# A minibinder against 7,8-dihydroneopterin aldolase

## The starting design

The starting design is a 65-residue minibinder that lays a strand and a helix against 7,8-dihydroneopterin aldolase from a Saprospiraceae bacterium. All structures and binding effects here are computed, not measured.

Target: MVTIALKGMRFHSFHGYYAEEQSVGNNYEVDVIIQTELDLHTLSDDLTNTINYETIYGICKDRMIKPVRLIETVAKSILDDLCGLPEVAHCKISIRKMNPLLGGLVDYALVEMQS

Starting design: GVAEAEIRVVSVRREGGEVRAEARFEDEDNSLTLEVTVDDDVSEEQLIALAKKLASAFLANILRS

The predicted pose of the binder on its target:
């Protein structure tokens, strides 16, 4: 089993319920963790040809660009899209809203989902 | 900005039957970490080569978008 994590994808996106979030936007960081059943010893050269890197990043980008009210909805959509990829046996998505307005100093608010 | 992103393998670790490689790449707008973990007996050279290939593929995709 091979686990591949792409961490620190950054987006400035306009998700959120509140008007300020929808007009000013927030900075988000996205991590994706994918598990595949490919055998590295037997298929190591094929692993880079089998993993659809353009689709993985593109899924995250496309979902982060389209504003929605609940970031949980974005996370679920990304998770469902990633789990639909043929090479993916398990996936996990983490989305951090950086420096959120919560009435205090908070580094980020995290939404995390896994298959 | 920064002319070209640089891919650098920053760690390779073997723990509890797992081998993990970490590669980082960064440009003006991106700072990404790629981690590859294999729960099988693979050489560190193979894992480093794989991590570099994967990081290069992701970077090429990001730069095209």
């Amino acid at each position: 089993m091979v686990t591949i994590a792409l961490k620190g994808m950054r987006f400035h996106s306009f998700h959120g319920y509140y008007a300020e979030e929808q007009s000013v936007g927030n900075n988000y960081e996205v991590d994706v963790i994918i598990q595949t059943e490919l055998d590295l010893h037997t298929l190591s050269d094929d692993l880079t040809n089998t993993i659809n890197y353009e689709t993985i990043y593109g899924i995250c980008k496309d979902r982060m660009i389209k504003p929605v009210r609940l970031i949980e909805t974005v996370a679920k959509s990304i998770l469902d899209d990633l789990c639909g990829l043929p090479e993916v046996a398990h996936c996990k998505i983490s989305i951090r809203k950086m420096n959120p307005l919560l009435g205090g100093l908070v580094d980020y608010a995290l939404v995390e989902m896994q298959s | 900005g920064v002319a070209e992103a640089e891919i650098r393998v920053v760690s390779v670790r073997r723990e509890g039957g797992e081998v993990r490689a970490e590669a980082r790449f960064e440009d003006e707008d991106n700072s990404l970490t790629l981690e590859v973990t294999v729960d099988d007996d693979v050489s560190e050279e193979q894992l480093i080569a794989l991590a570099k290939k994967l990081a290069s593929a992701f970077l090429a995709n990001i730069l095209r978008s």

The binder's third strand pairs with the target's first: Thr33, Glu35, Thr37 and Asp39 form backbone hydrogen bonds with target Lys7, Ala5, Thr3 and Met1, respectively. Alongside, the binder's helix covers target Ile4, Leu6, Leu47, Tyr53 and Tyr57.

Each variant is compared with the baseline, the best design so far. Mutations are always in the binder, and target residues are labelled as such.

## The helix face and the paired strand

Leu54Val/Phe58Val/Arg64Lys alters the helix, where Leu54 rests on target Ile4 and Tyr53, Phe58 on target Leu6, Tyr53 and Ile56, and Arg64 forms a salt bridge with target Glu54. The predicted effect on binding is neutral, so the baseline stays. The valines keep those partners except target Ile56, and the salt bridge disappears. New contacts, from Val36 to target Ile4 and Ser65 to target Lys61, may compensate.

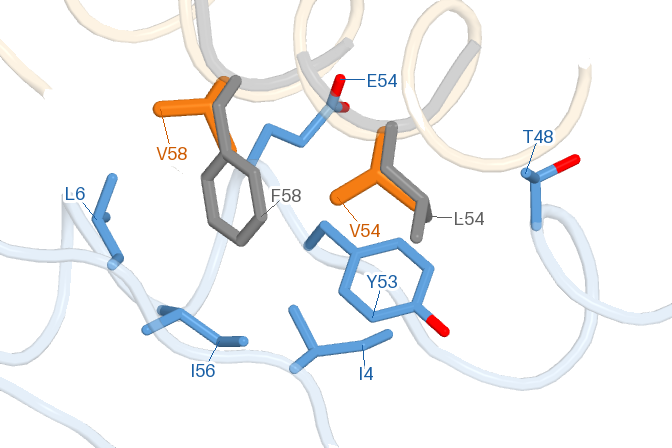
Phe58Val and Leu54Val near target Ile4, Leu6, Tyr53 and Ile56, with old side chains gray, new ones orange and target residues blue. Each close-up shows one of several predicted models, with close polar atoms joined by dashes; the description keeps to bonds found in a majority of the models.

Leu32Met/Leu50Lys/Phe58Met replaces the strand residue lying against target Leu6, Gly8 and Met9, the helix residue touching target Leu47, and Phe58. This variant is predicted to bind much worse. The model cannot place it reliably. Burying a lysine's charge could be costly, but any of the three mutations may contribute.

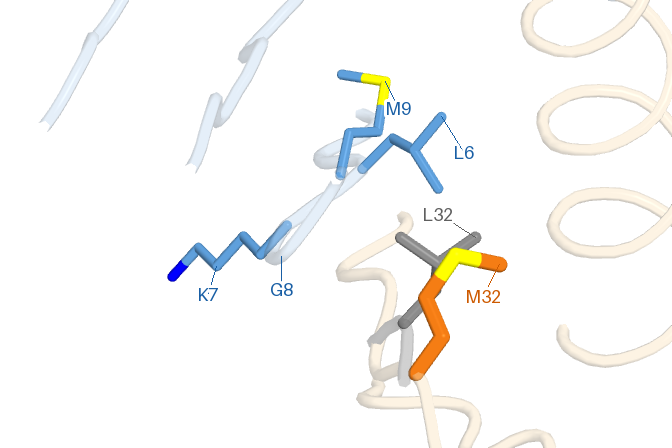
Leu32Met, overlaid on the baseline's pose, near target Leu6, Gly8 and Met9.

Leu32Asp changes only the leucine on target Leu6, Gly8 and Met9. The short version: likely much worse binding. No dependable pose emerges. Aspartate probably pays to shed its water in these nonpolar surroundings, and it also suits strands poorly.

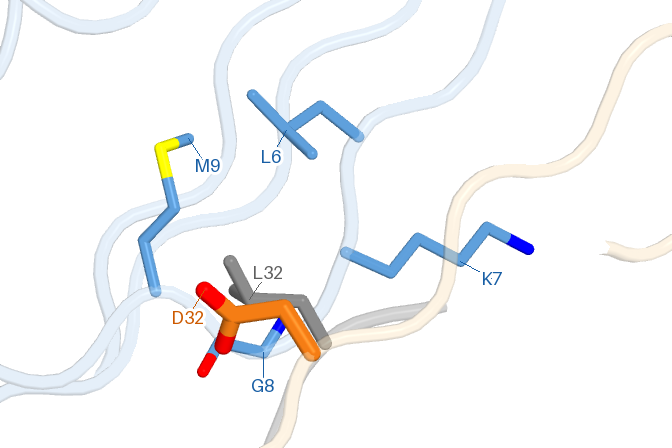
Leu32Asp beside target Leu6, Lys7, Gly8 and Met9.

Asp39Tyr sits at the strand's end, where aspartate packs and hydrogen-bonds against target Met1. The change decreases predicted affinity. The variant's placement is uncertain, so the cause is too. A bulky ring may disturb the turn out of the strand.

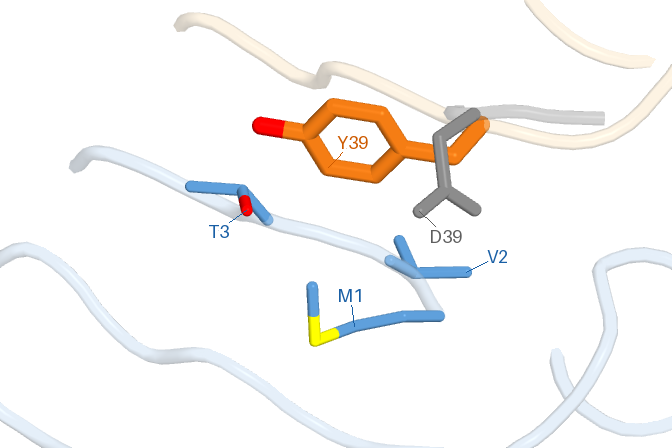
Asp39Tyr beside target Met1, Val2 and Thr3.

Ser31Ala/Leu32Ile/Glu35Arg changes a serine that grazes target Lys7, Gly8 and Arg10, the neighboring Leu32, and a glutamate salt-bridged to target Lys7. The combination is computed to be strongly unfavorable, and yields no trustworthy pose. Arginine would turn attraction to that lysine into repulsion, though isoleucine's different shape could also matter.

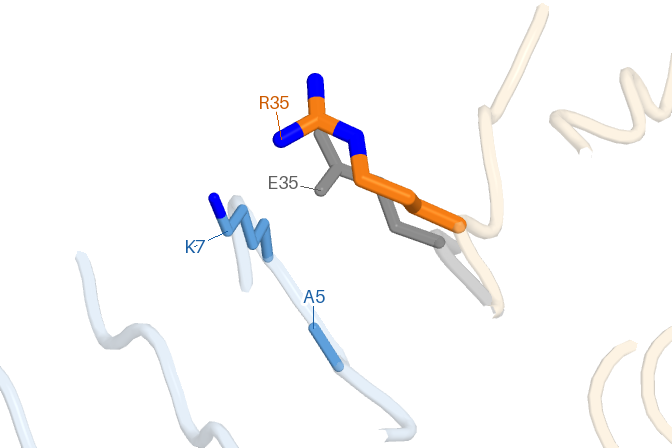
Glu35Arg beside target Ala5 and Lys7.

Ile62Val shortens a helix residue that leans on target Tyr57. The variant is expected to bind worse. Its position on the target is unresolved, but valine may reach the ring less well, and it is a weaker helix former.

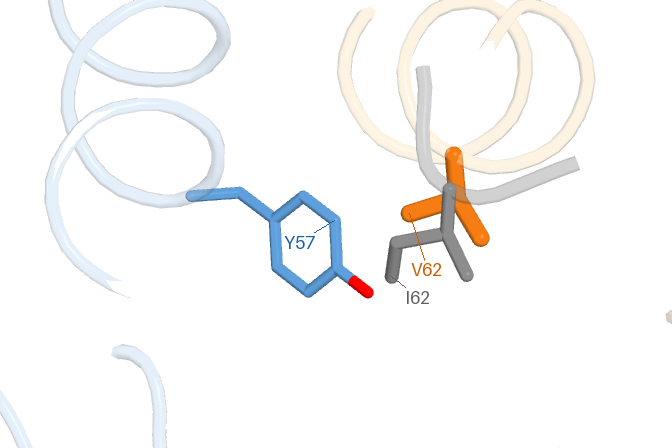
Ile62Val beside target Tyr57.

## Around target Leu47 and along the strand

Leu50Phe enlarges the helix residue that touches target Leu47. In short, better binding is likely, and this becomes the baseline. Phenylalanine keeps that contact and adds target Leu43 and Thr48, although Ser65 leaves target Lys61. The broad ring probably covers hydrophobic surface that leucine leaves open.

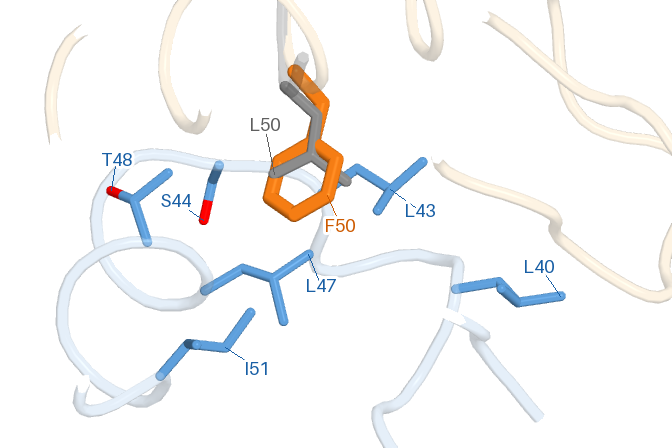
Leu50Phe among target Leu40, Leu43, Leu47, Thr48 and Ile51.

Asp29Glu/Leu34Met/Glu35Asn changes a loop residue that brushes target Arg10, a strand residue that brushes target Ile4 and Ala5, and the salt-bridge partner of target Lys7. Modelled affinity falls. Glu29 gains a backbone hydrogen bond to target Arg10 and Met34 reaches target Leu6, but Asn35 keeps only its strand pairing. The missing salt bridge may outweigh the gains, and binder Asp40 now lies near the like-charged target Asp39.

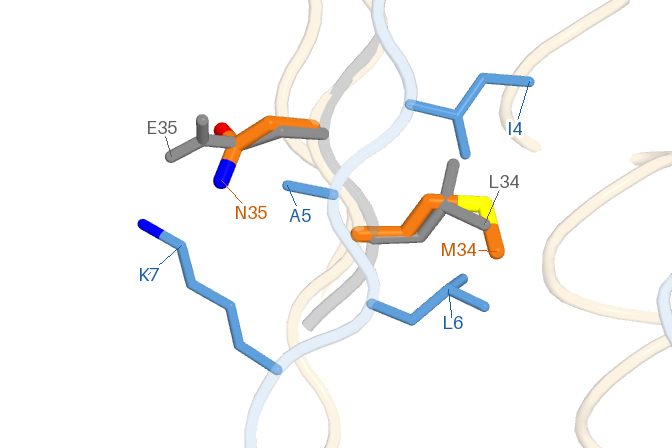
Glu35Asn and Leu34Met along target Ile4, Ala5, Leu6 and Lys7.

Thr37Glu replaces the strand residue paired with target Thr3. The prediction is strongly unfavorable. The backbone bond survives, and Val42 and Phe50 add contacts with target His41 and Leu40, so lost contacts do not explain it. Threonine's branched side chain may steady the strand better, and binder Asp40 again approaches target Asp39.

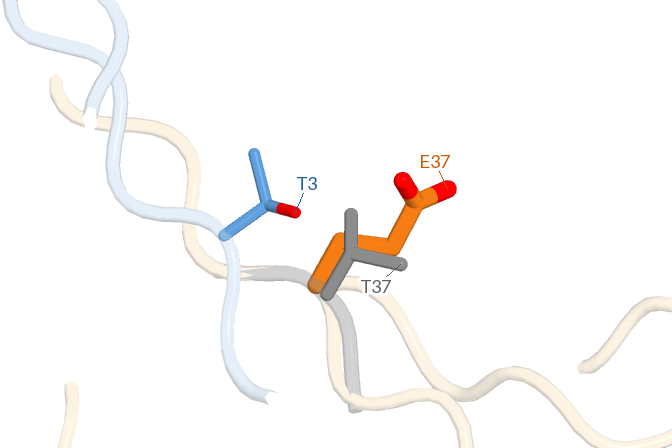
Thr37Glu opposite target Thr3.

Val42Ala trims a loop residue in only marginal contact with target Leu43. This variant is predicted to bind worse. Alanine just skims target Leu40, which Phe50 now also touches. The contacts say little, but valine may help fill the space between strand and helix.

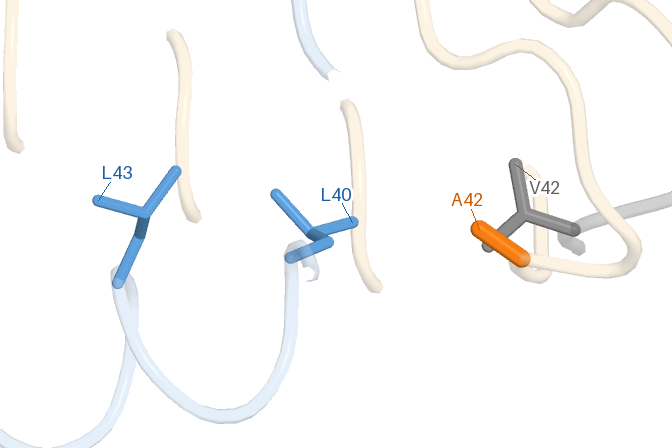
Val42Ala near target Leu40 and Leu43.

Leu34Pro/Phe50Leu/Ala57Gly changes the lightly engaged Leu34, the ring on target Leu43, Leu47 and Thr48, and an alanine against target Tyr53. The likely result is worse binding. Pro34 meets target Leu6 and Tyr53, Leu50 lies on target Leu40 and Leu43, and Gly57 only grazes target Glu54. New backbone bonds to target Tyr53 suggest a shifted pose. Proline disrupts strands, glycine loosens helices and the ring is gone, so all three are plausible causes.

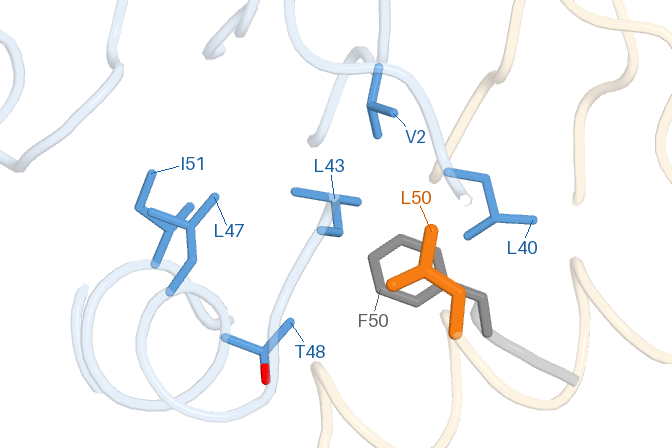
Phe50Leu among target Leu40, Leu43, Leu47 and Thr48.

Ser31Asp/Lys53Tyr/Leu54Met alters the peripheral Ser31, a helix lysine salt-bridged to target Asp45, and the leucine on target Ile4. Together they lower predicted affinity. Asp31 remains peripheral, Met54 rests on target Tyr53, and binder Tyr53 meets target Leu47 while Phe50 moves from there to target Leu40. Losing the salt bridge and rearranging the packing may both cost something.

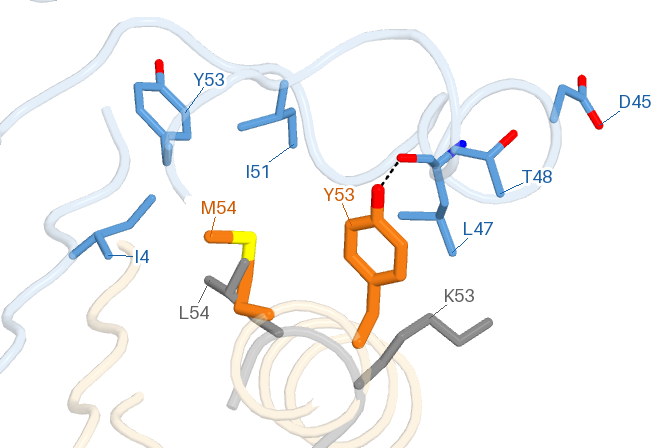
Leu54Met and Lys53Tyr near target Ile4, Asp45, Leu47 and Tyr53.

## The C-terminal end of the helix

Ser65Asn changes the binder's last residue, which in this baseline touches target Tyr57. The mutation is computed to be favorable and is carried forward. Asn65 makes a hydrogen bond, involving backbone, with target Lys61. This may help secure the end of the chain.

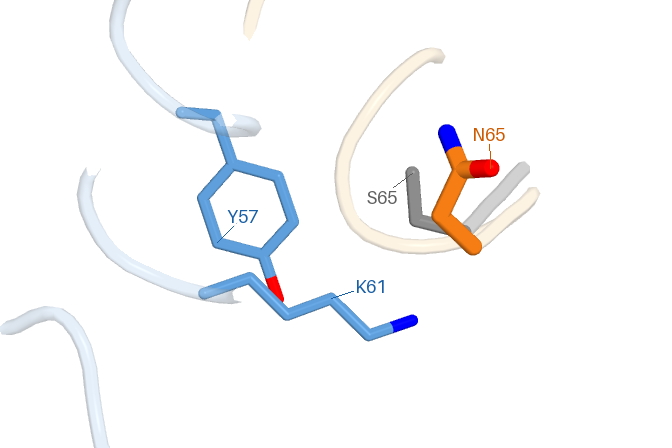
Ser65Asn near target Tyr57 and Lys61.

Asp29Gly/Phe58Tyr/Asn65His changes Asp29, which now has a backbone hydrogen bond to target Arg10, the ring on target Leu6, Tyr53 and Ile56, and the residue bonded to target Lys61. The variant is expected to bind far worse. His65 keeps its bond, but Gly29 loses its own, and Tyr58 abandons target Leu6 and Tyr53 to lie on target Ile51 and Ile56. A hydroxyl may fit poorly in this nonpolar site, though glycine's flexibility could share the blame.

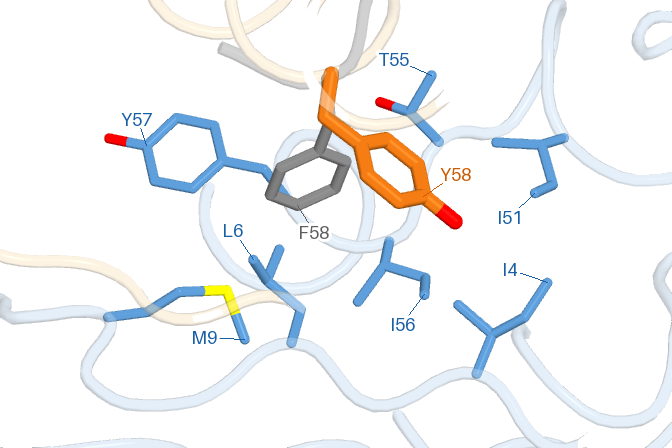
Phe58Tyr near target Leu6, Ile51 and Ile56.

Ala60Arg replaces a helix residue with no lasting target contact. The short version: likely worse binding. Arginine finds no partner either, and elsewhere Val42 and Phe50 add contacts with target Leu43 and Thr48. The interface offers no explanation.

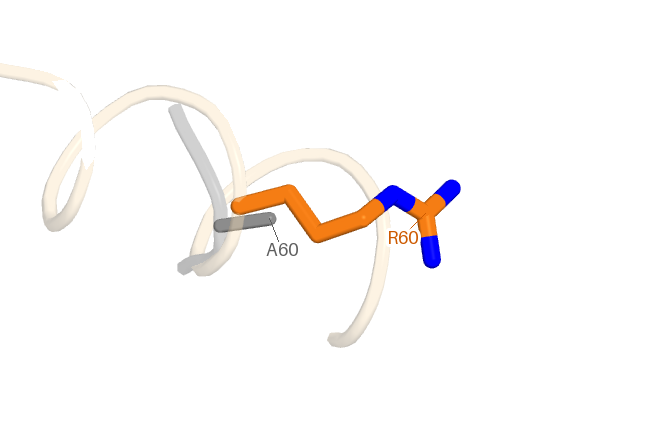
Ala60Arg, with no target residue close enough to draw.

## Around target His41 and the middle of the helix

Val38Ala/Gln46Lys/Arg64Lys changes a strand valine on target Val2 and Leu40, a helix glutamine with no stable partner, and the arginine bridging to target Glu54. Predicted affinity rises, and all three mutations enter the baseline. Lys46 hydrogen-bonds to the backbone of target His41, while Ala38 and Lys64 make only glancing contacts and Asp39 releases target Met1. The new bond is a plausible benefit, but the mutations' shares cannot be separated.

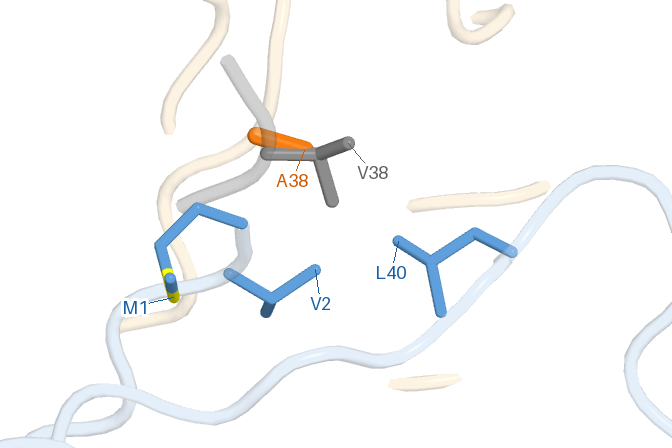
Val38Ala near target Met1, Val2 and Leu40.

Leu54Phe enlarges a residue now nestled among target Ile4, Leu47, Ile51 and Tyr53. The computed effect is strongly unfavorable. The ring loses target Leu47, and Asn65 loses its bond to target Lys61. Phenylalanine may be too bulky here, nudging the helix out of position.

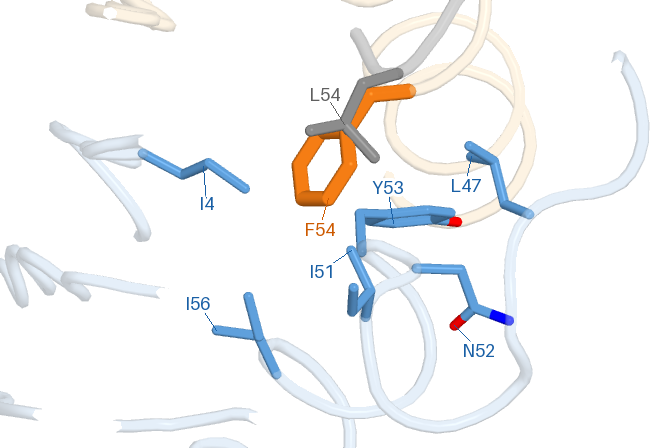
Leu54Phe among target Ile4, Leu47, Ile51 and Tyr53.

Lys46Val replaces the lysine bonded to the backbone of target His41. This variant is predicted to bind worse. Valine settles on target Leu40 and Leu43 but cannot make that bond, and Leu54 slips off target Leu47. A long hydrogen-bond donor seems more useful here than extra nonpolar contact.

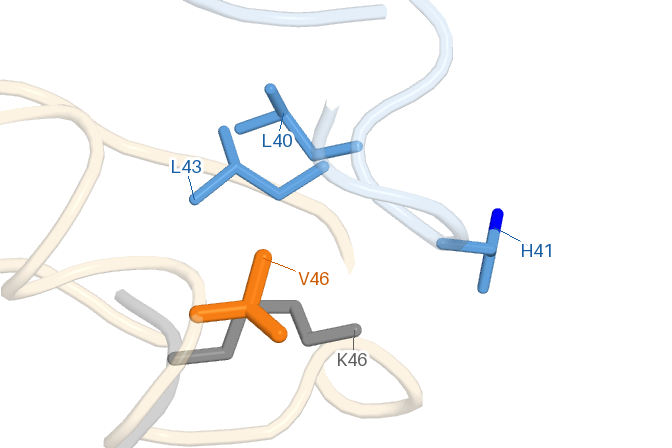
Lys46Val near target Leu40, His41 and Leu43.

Leu54Val shrinks the leucine among target Ile4, Leu47, Ile51 and Tyr53. In short, much worse binding is likely. Valine retains only target Tyr53, although Asn61 gains a bond to the backbone of target Glu54. It is probably too short to fill the pocket. The same mutation was tolerated in the first variant, with other companions and a less enclosed position 54, so its cost appears to depend on context.

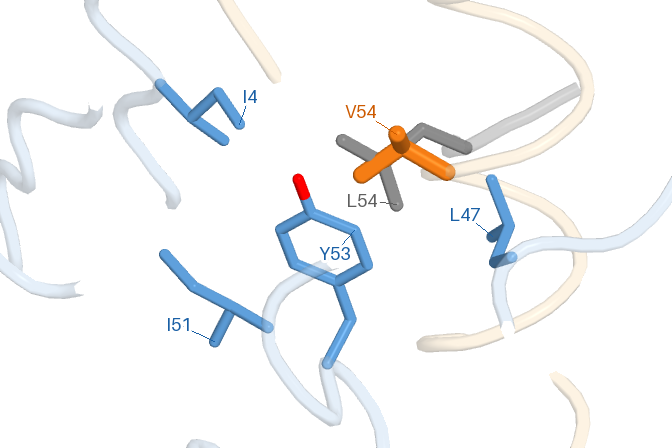
Leu54Val among target Ile4, Leu47, Ile51 and Tyr53.

## The whole interface

The best design carries Val38Ala/Gln46Lys/Leu50Phe/Arg64Lys/Ser65Asn. It is predicted to bind far better than the starting design, with a confidently modelled interface.

Final design: GVAEAEIRVVSVRREGGEVRAEARFEDEDNSLTLEVTADDDVSEEKLIAFAKKLASAFLANILKN

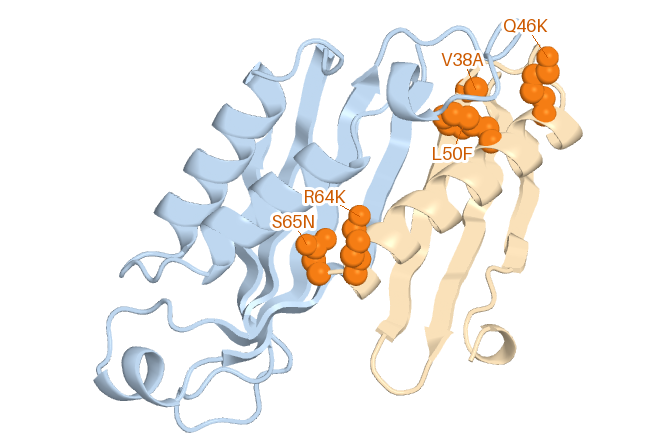
The final complex, with the target pale blue, the binder pale orange and side chains that differ from the start as orange spheres.

The predictions favor a strand paired with target Thr3, Ala5 and Lys7, with leucine at binder position 32, threonine at 37 and, more tentatively, glutamate at 35 facing target Lys7. Beside it, they favor hydrophobic side chains matched to their spaces: phenylalanine at 50 over target Leu40, Leu43 and Leu47, leucine at 54 between target Ile4 and Tyr53, valine at 42, and isoleucine at 62 against target Tyr57. Phe58 covers target Leu6 and Tyr53, though it is never tested alone.

At the rim, the modelled preference is for polar partners: Lys46 for the backbone of target His41, Asn65 for target Lys61, and probably Lys53 for target Asp45. The predictions argue against aspartate at 32, glutamate at 37, tyrosine at 39, arginine at 60, and either phenylalanine or valine at 54 once the pocket encloses it.